Researcher: The binder covers a patch of strands and neighbouring loops on a DUF2911 domain-containing protein from Chitinophagaceae.

Target: MRYLLVFALACGFFTAGAQTPSKVRRVDAYLAIRLPGTIPVDDLGGPMKKRRVDSLWTIVAETRTPKMTWGFAWRGGRTYTVAATRVTDLKVGRAKEGGAEIYRRPAAGNYLWQLELIPYEGHKKAPARVAPGAILIQGKAGTTPFYRTLRTFTELDVAPSV

Starting minibinder, 68 residues: DKNGFEVTEETNEDVLAALEAGASTDAQLEAAGRRIAAKHGQNAEKATKFLRYVLDELLESRRKERQQ

The predicted pose of the binder on its target:
Amino acid sequence: MRYLLVFALACGFFTAGAQTPSKVRRVDAYLAIRLPGTIPVDDLGGPMKKRRVDSLWTIVAETRTPKMTWGFAWRGGRTYTVAATRVTDLKVGRAKEGGAEIYRRPAAGNYLWQLELIPYEGHKKAPARVAPGAILIQGKAGTTPFYRTLRTFTELDVAPSV
Amino acid sequence: DKNGFEVTEETNEDVLAALEAGASTDAQLEAAGRRIAAKHGQNAEKATKFLRYVLDELLESRRKERQQ
């Protein structure tokens, strides 16, 4: 491609505005669907729509500071409180349809958190739109409010109950 | 989406940058909201509302820290 000058101009023009890196590096969602031993399927090999299903969310946050205050989350029109456990590493589970074991460990100098969404009995309106299937998480890094929307997740393989 | 304002990492950073730059009056928040909404193809009124919400949370956090 003969447009290295165009590429350099694009990169150069965006370097004039330095921004402070977010204190929350990333937030990831993992979903395990617990079924009784076998997964009922339709003729196309997809899960049956009407079934007994437990959806188990594991949410993992990596932050650049240990000074986090976790607040609320919103999903499917419901409000949750966020309970957090700081961890040094986490075995998340095995990825479905690929079988890779998933481990999470923070980058050097960062902190890792396992987040749990606990149903909130009161009412606290979401401060922004939460699309269907998405999770909005709110907290603070030090005194600075932080917000993240999770729109995607990694599906985990779940062993049958013993 | 003309009906909403979704918080992504980029919109969250833009909101915080506007507040750190000193947006605080209704006019300043509305101007920042229009700018951010236009940049991300989102609703300007909802973006302004979110800016006000975040500003209130920031000021409350700073007030509580001073009481300690």
């Amino acid at each position: 491609m003969r447009y290295l000058l165009v590429f350099a101009l694009a990169c150069g023009f965006f370097t004039a505005g330095a921004q402070t890196p977010s204190k929350v590096r990333r937030v990831d969602a993992y979903l395990a669907i617990r079924l009784p031993g076998t997964i009922p399927v339709d003729d196309l090999g997809g899960p049956m729509k009407k079934r007994r299903v437990d959806s188990l969310w594991t949410i993992v946050a990596e932050t650049r500071t240990p000074k986090m205050t976790w607040g609320f989350a919103w999903r499917g029109g419901r409000t949750y409180t966020v309970a957090a456990t700081r961890v040094t590493d986490l075995k998340v589970g095995r990825a479905k349809e690929g079988g890779a074991e998933i481990y999470r460990r923070p980058a050097a100098g960062n902190y890792l958190w396992q987040l749990e969404l606990i149903p909130y009995e009161g009412h606290k309106k979401a401060p922004a739109r939460v699309a269907p299937g998405a999770i909005l998480i709110q907290g603070k890094a030090g005194t600075t409010p932080f917000y993240r929307t999770l729109r995607t997740f990694t599906e985990l393989d779940v062993a049958p109950s013993v | 989406d003309k009906n909403g304002f979704e918080v992504t990492e980029e919109t969250n950073e833009d909101v915080l940058a506007a507040l750190e730059a000193g947006a605080s009056t209704d006019a300043q928040l509305e101007a920042a909201g229009r700018r951010i909404a236009a940049k991300h193809g989102q609703n300007a009124e909802k973006a302004t509302k979110f800016l006000r919400y975040v500003l209130d949370e920031l000021l409350e956090s700073r007030r509580k820290e001073r009481q300690q």

What meets that surface?

Modeller: The binder's N-terminal loop and helix 1 follow the target's T144 to R151 stretch, with acidic side chains meeting arginines. Helix 3 covers the target's P127, P145 and Y147. All structures and outcomes here come from computation, not measurement.

Researcher: True or false: replacing the binder's S61, in helix 3, to give S61E favors predicted binding.

Modeller: False; it is predicted to disfavor binding. S61 hydrogen-bonds to the target's K140 and rests against T143. Glutamate could in principle pair with lysine, but the variant has no reliable pose. The longer side chain may not fit.

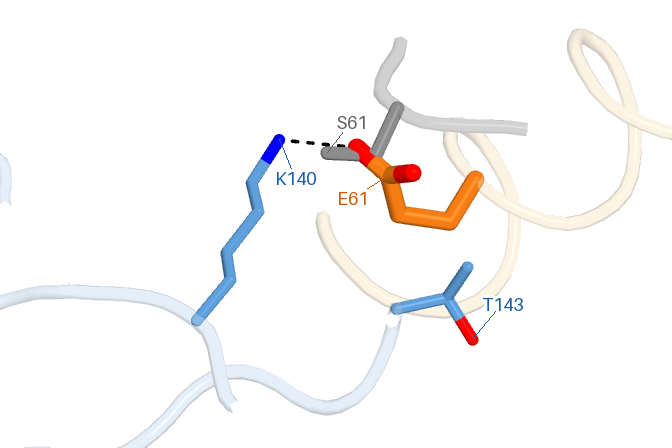
S61E near the target's K140 and T143, with the old side chain gray, the new one orange and target residues blue. Here and below, any dashes link polar atoms that lie close in one sampled model; some don't hold up in repeat predictions, and the text doesn't count them.

Researcher: What does E6Q, in the binder's N-terminal loop, do?

Modeller: It impairs predicted binding. E6 lies against the target's T149 and forms a salt bridge with R151. Glutamine keeps the shape without the charge, and the placement becomes uncertain, suggesting that the charge matters.

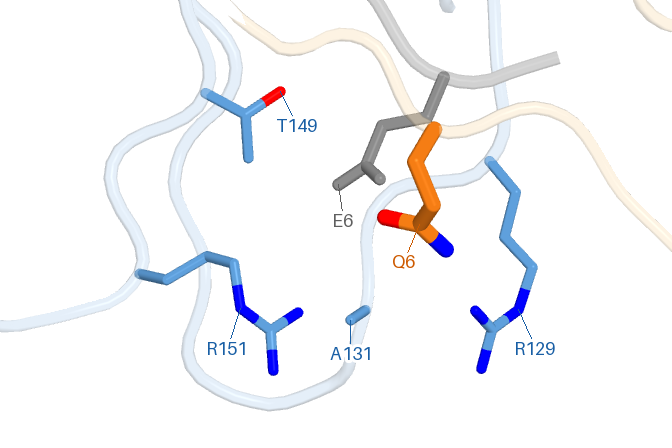
E6Q with the target's R129, A131, T149 and R151.

Researcher: Rank E6M against the parent.

Modeller: The parent is predicted to bind far more strongly. Methionine offers length for packing but cannot form the salt bridge to the target's R151, and no dependable pose emerges.

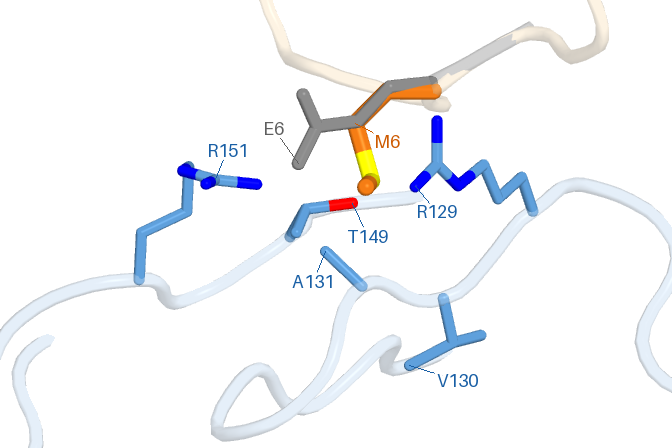
E6M laid onto the parent's pose, with the target's R129, V130, A131, T149 and R151.

Researcher: Assume E13D is introduced in helix 1. Does predicted binding drop?

Modeller: No, it rises, and this variant becomes the parent. E13 only grazes the target's Q19 and S22, and aspartate grazes just S22, which explains little. Elsewhere, the binder's E57 gains packing and a hydrogen bond with the target's Y147, so the benefit may be indirect.

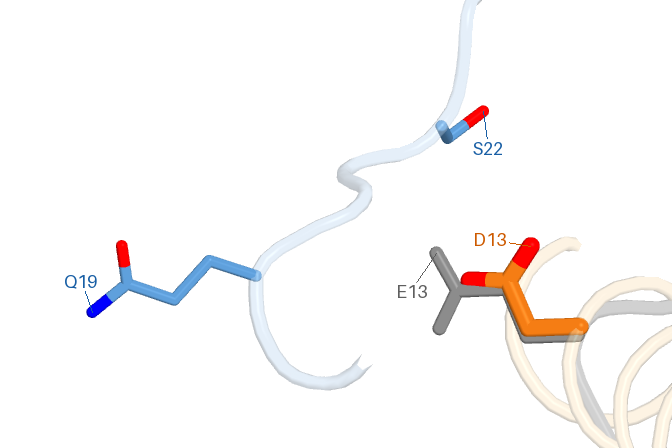
E13D with the target's Q19 and S22.

Researcher: Would swapping the parent for its E6D variant improve our hit?

Modeller: No, it is a large predicted setback, with no trustworthy pose. Aspartate keeps the charge but is a methylene shorter. In this parent, the loop may need glutamate's reach to pair with the target's R151.

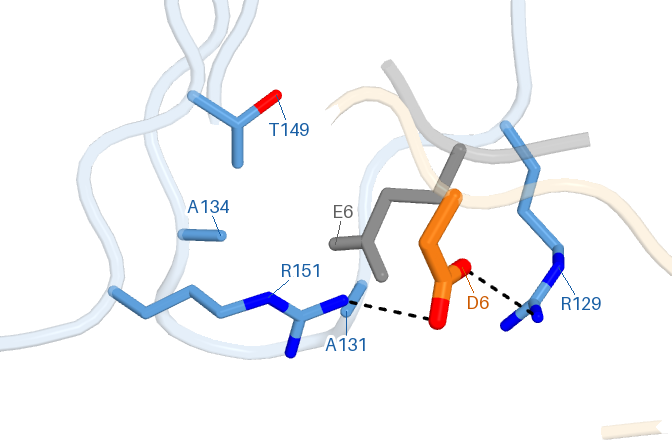
E6D with the target's R129, A131, A134, T149 and R151.

Researcher: Does the S61A variant lose affinity?

Modeller: Yes, a great deal in the prediction, and its position on the target is unresolved. Alanine lacks the hydroxyl that bonds to the target's K140. Taken with S61E, this suggests a need for a side chain both small and polar.

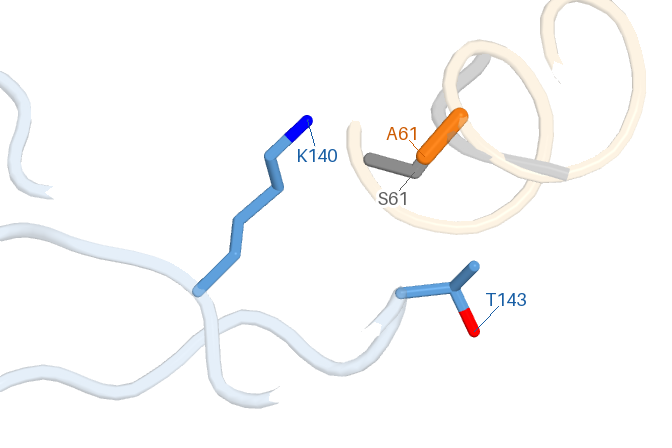
S61A laid onto the parent's pose, with the target's K140 and T143.

Researcher: True or false: N12F, in helix 1, favors predicted binding.

Modeller: True, in the model, and it is carried forward. N12 touches the target's Y147 and hydrogen-bonds to its backbone. Phenylalanine gives up that bond but spreads over P145, F146 and Y147, while the binder's V7 gains contact with the target's L136. Covering these largely nonpolar residues probably outweighs the lost bond.

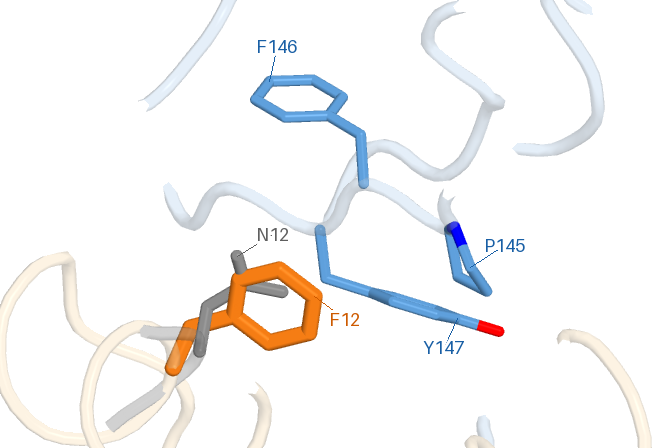
N12F with the target's P145, F146 and Y147.

Researcher: Explain what T8D does in the N-terminal loop.

Modeller: It leaves predicted binding about unchanged, so the parent stays. Threonine and aspartate both merely brush the target's R151. The binder's V7 gains a backbone-to-backbone hydrogen bond with T149 but loses its packing on L136 and Y147, changes that may cancel.

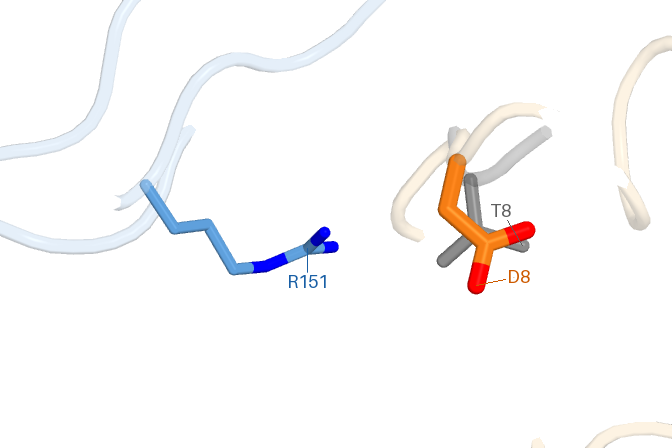
T8D with the target's R151.

Researcher: Which binds more strongly, E57K in helix 3 or the parent?

Modeller: The parent, by a wide predicted margin. E57 lies against the target's P145 and Y147 and hydrogen-bonds to the tyrosine. Lysine reverses the charge on a lysine- and arginine-rich surface and cannot accept a hydrogen bond, which may be why no convincing pose appears.

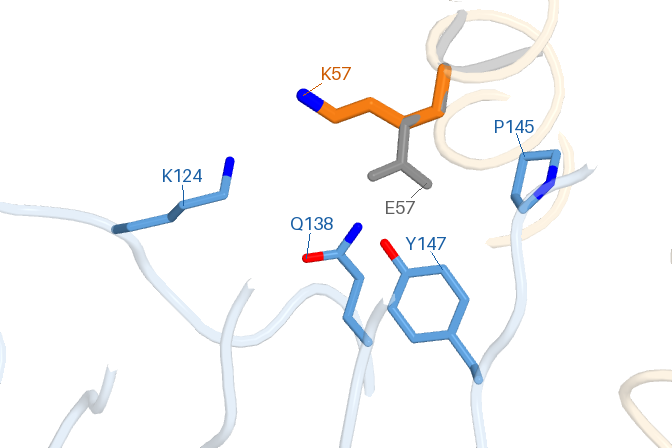
E57K laid onto the parent's pose, with the target's K124, Q138, P145 and Y147.

Researcher: Suppose F5Y goes into the N-terminal loop. Is binding predicted to drop?

Modeller: Yes, sharply. Both residues make the same backbone hydrogen bond with the target's R129, and the binder's S61 even gains one to the backbone of T143. The contacts do not explain the cost of the added hydroxyl.

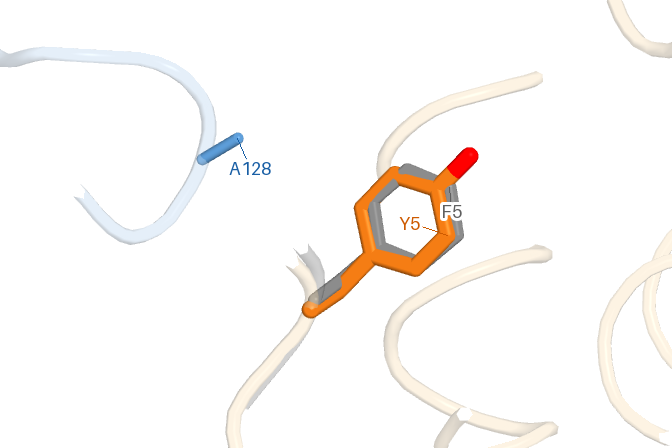
F5Y with the target's A128.

Researcher: Would E57L be an improvement on the parent?

Modeller: No, the model gives a major setback and cannot place the variant with confidence. Leucine could pack against the target's P145 but cannot hydrogen-bond to Y147. Both replacements here remove the carboxylate, so that group is probably what counts.

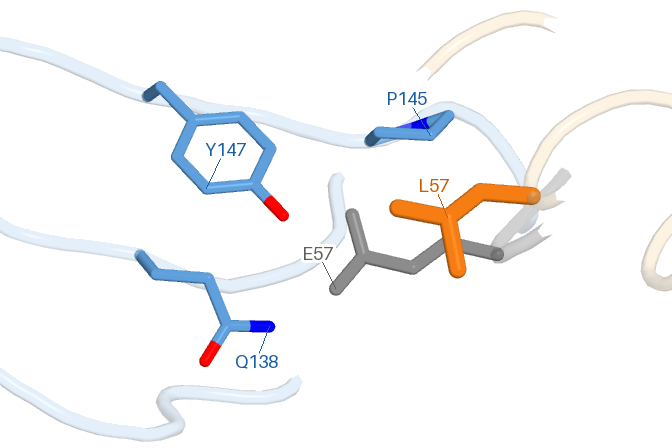
E57L with the target's Q138, P145 and Y147.

Researcher: Does A17P, in helix 1, cost affinity?

Modeller: Yes, the computed loss is large. Neither residue keeps a steady contact with the target. Proline lacks the backbone NH that a helix needs, so it may distort the helix carrying the binder's F12 and L16.

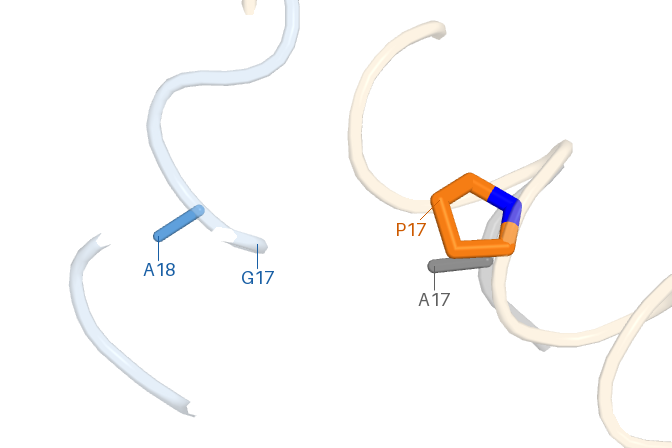
A17P with the target's G17 and A18.

Researcher: True or false: A21Y, further along that helix, favors predicted binding.

Modeller: False; it is predicted to disfavor binding strongly. A21 has no lasting target contact, and the variant has no reliable pose. The large ring might cause crowding, but the contacts offer no explanation.

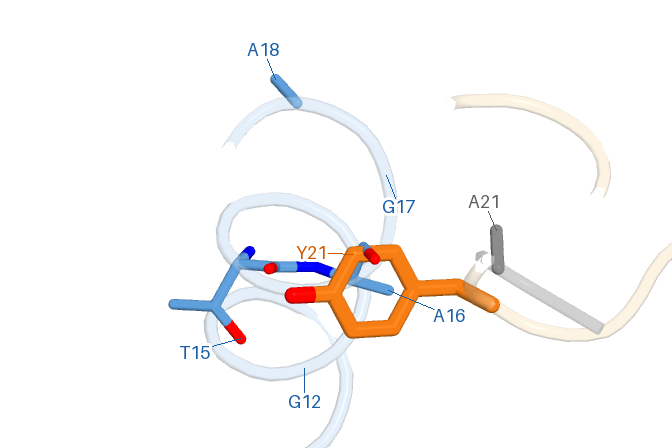
A21Y laid onto the parent's pose, with the target's G12, T15, A16, G17 and A18.

Researcher: What is the effect of Y53D in helix 3?

Modeller: It severely impairs predicted binding and leaves the pose uncertain. Y53 rests on the target's P127 and hydrogen-bonds to K124. Aspartate's charge might suit lysine, but it probably lacks the reach, and it has no ring to cover the proline.

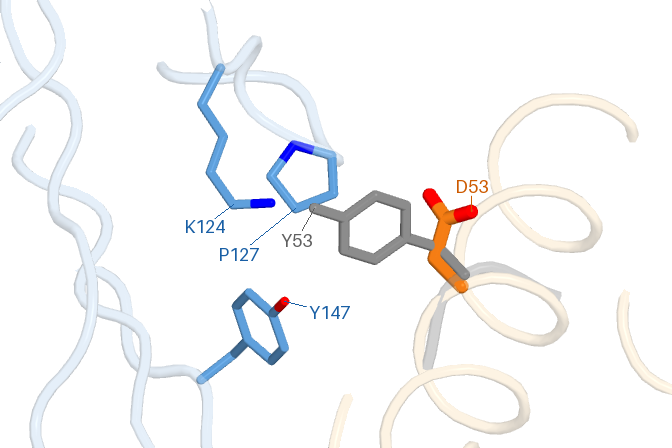
Y53D laid onto the parent's pose, with the target's K124, P127 and Y147.

Researcher: How does L58W, also in helix 3, rank against the parent?

Modeller: The variant is predicted to bind more strongly and becomes the parent. L58 touches the target's P145, whereas tryptophan covers both T144 and P145. The pose shifts, and the binder's S61 gains a hydrogen bond to the backbone of T143. F5Y gains that bond too, so the broader packing is the likelier reason.

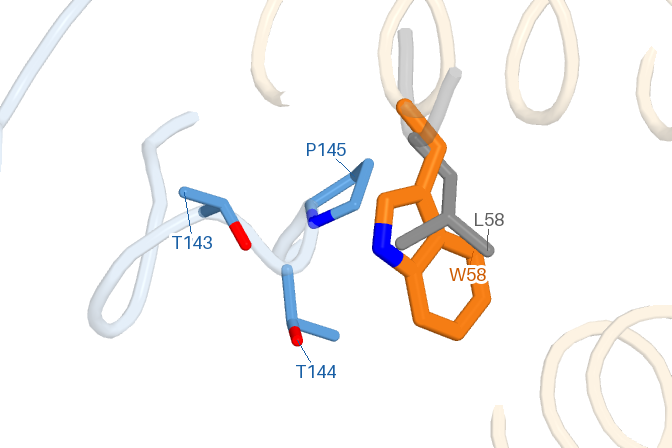
L58W with the target's T143, T144 and P145.

Researcher: Assume F5L is introduced. Does predicted binding fall?

Modeller: No, it stays about level, and the parent is kept. Leucine preserves the backbone bond with the target's R129, although the binder's V7 loses its packing on L136 and Y147. The ring seems dispensable in this parent, which leaves the tyrosine result unexplained.

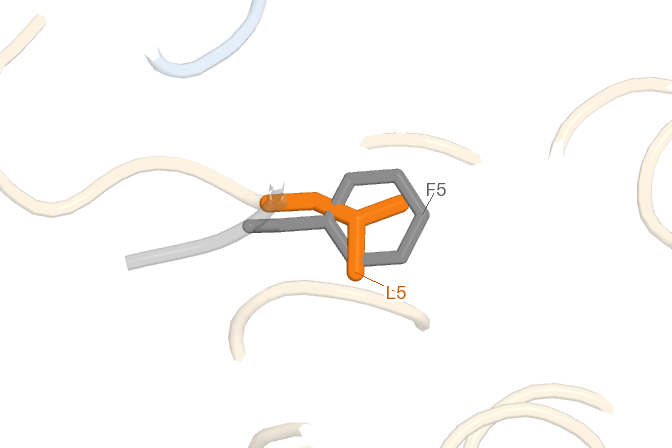
F5L, with no target residue close enough to be drawn.

Researcher: Would E6D improve the present parent?

Modeller: No, it is predicted to be a lateral change and is not carried forward. E6 now lies against the target's R129 and forms salt bridges with both R129 and R151. Aspartate keeps the R129 bridge. Access to that arginine may explain why the shorter acid is tolerated here, unlike in the earlier parent.

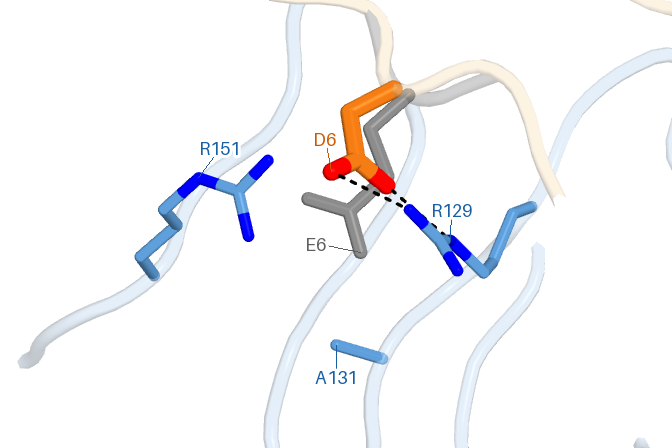
E6D with the target's R129, A131 and R151.

Researcher: Which design is best overall?

Modeller: N12F/E13D/L58W, which has a confidently modelled interface and far better predicted binding than the start.

Its sequence: DKNGFEVTEETFDDVLAALEAGASTDAQLEAAGRRIAAKHGQNAEKATKFLRYVLDEWLESRRKERQQ

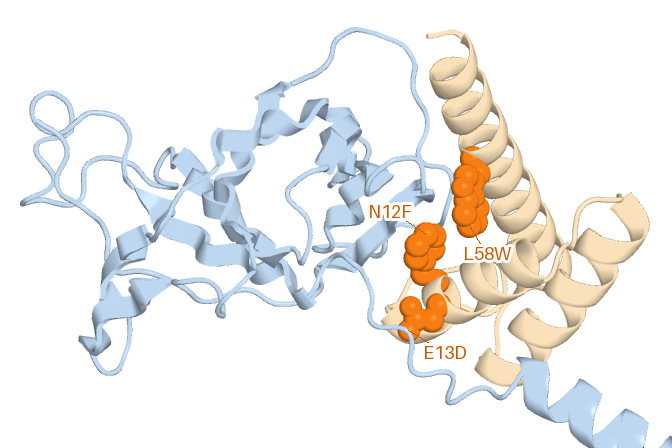
The final complex, with the target pale blue, the binder pale orange and side chains that differ from the start as orange spheres.

Researcher: What does this target want from a binder?

Modeller: The predictions favor broad nonpolar cover of the target's T144 to Y147, with aromatic rings at binder positions 12 and 58. The binder's V7, L16, F50 and V54 add packing, though none is replaced in these variants. Tyrosine at 53 suits the target's P127 and K124.

Around that core, they favor glutamate at binder position 57 for the target's Y147, serine at 61 beside T143, and an acid at 6 for R129 and R151, with glutamate the safer choice. The binder's E9 also pairs with R148, and position 5 bonds to R129 through its backbone. Aspartate is preferred to glutamate at 13, perhaps indirectly.

They disfavor neutralizing position 6, removing the carboxylate at 57, trading the ring at 53 for a short acid, and putting alanine or glutamate at 61. They also weigh against tyrosine at 5 or 21 and proline at 17, even though the original side chains there make no steady contact with the target.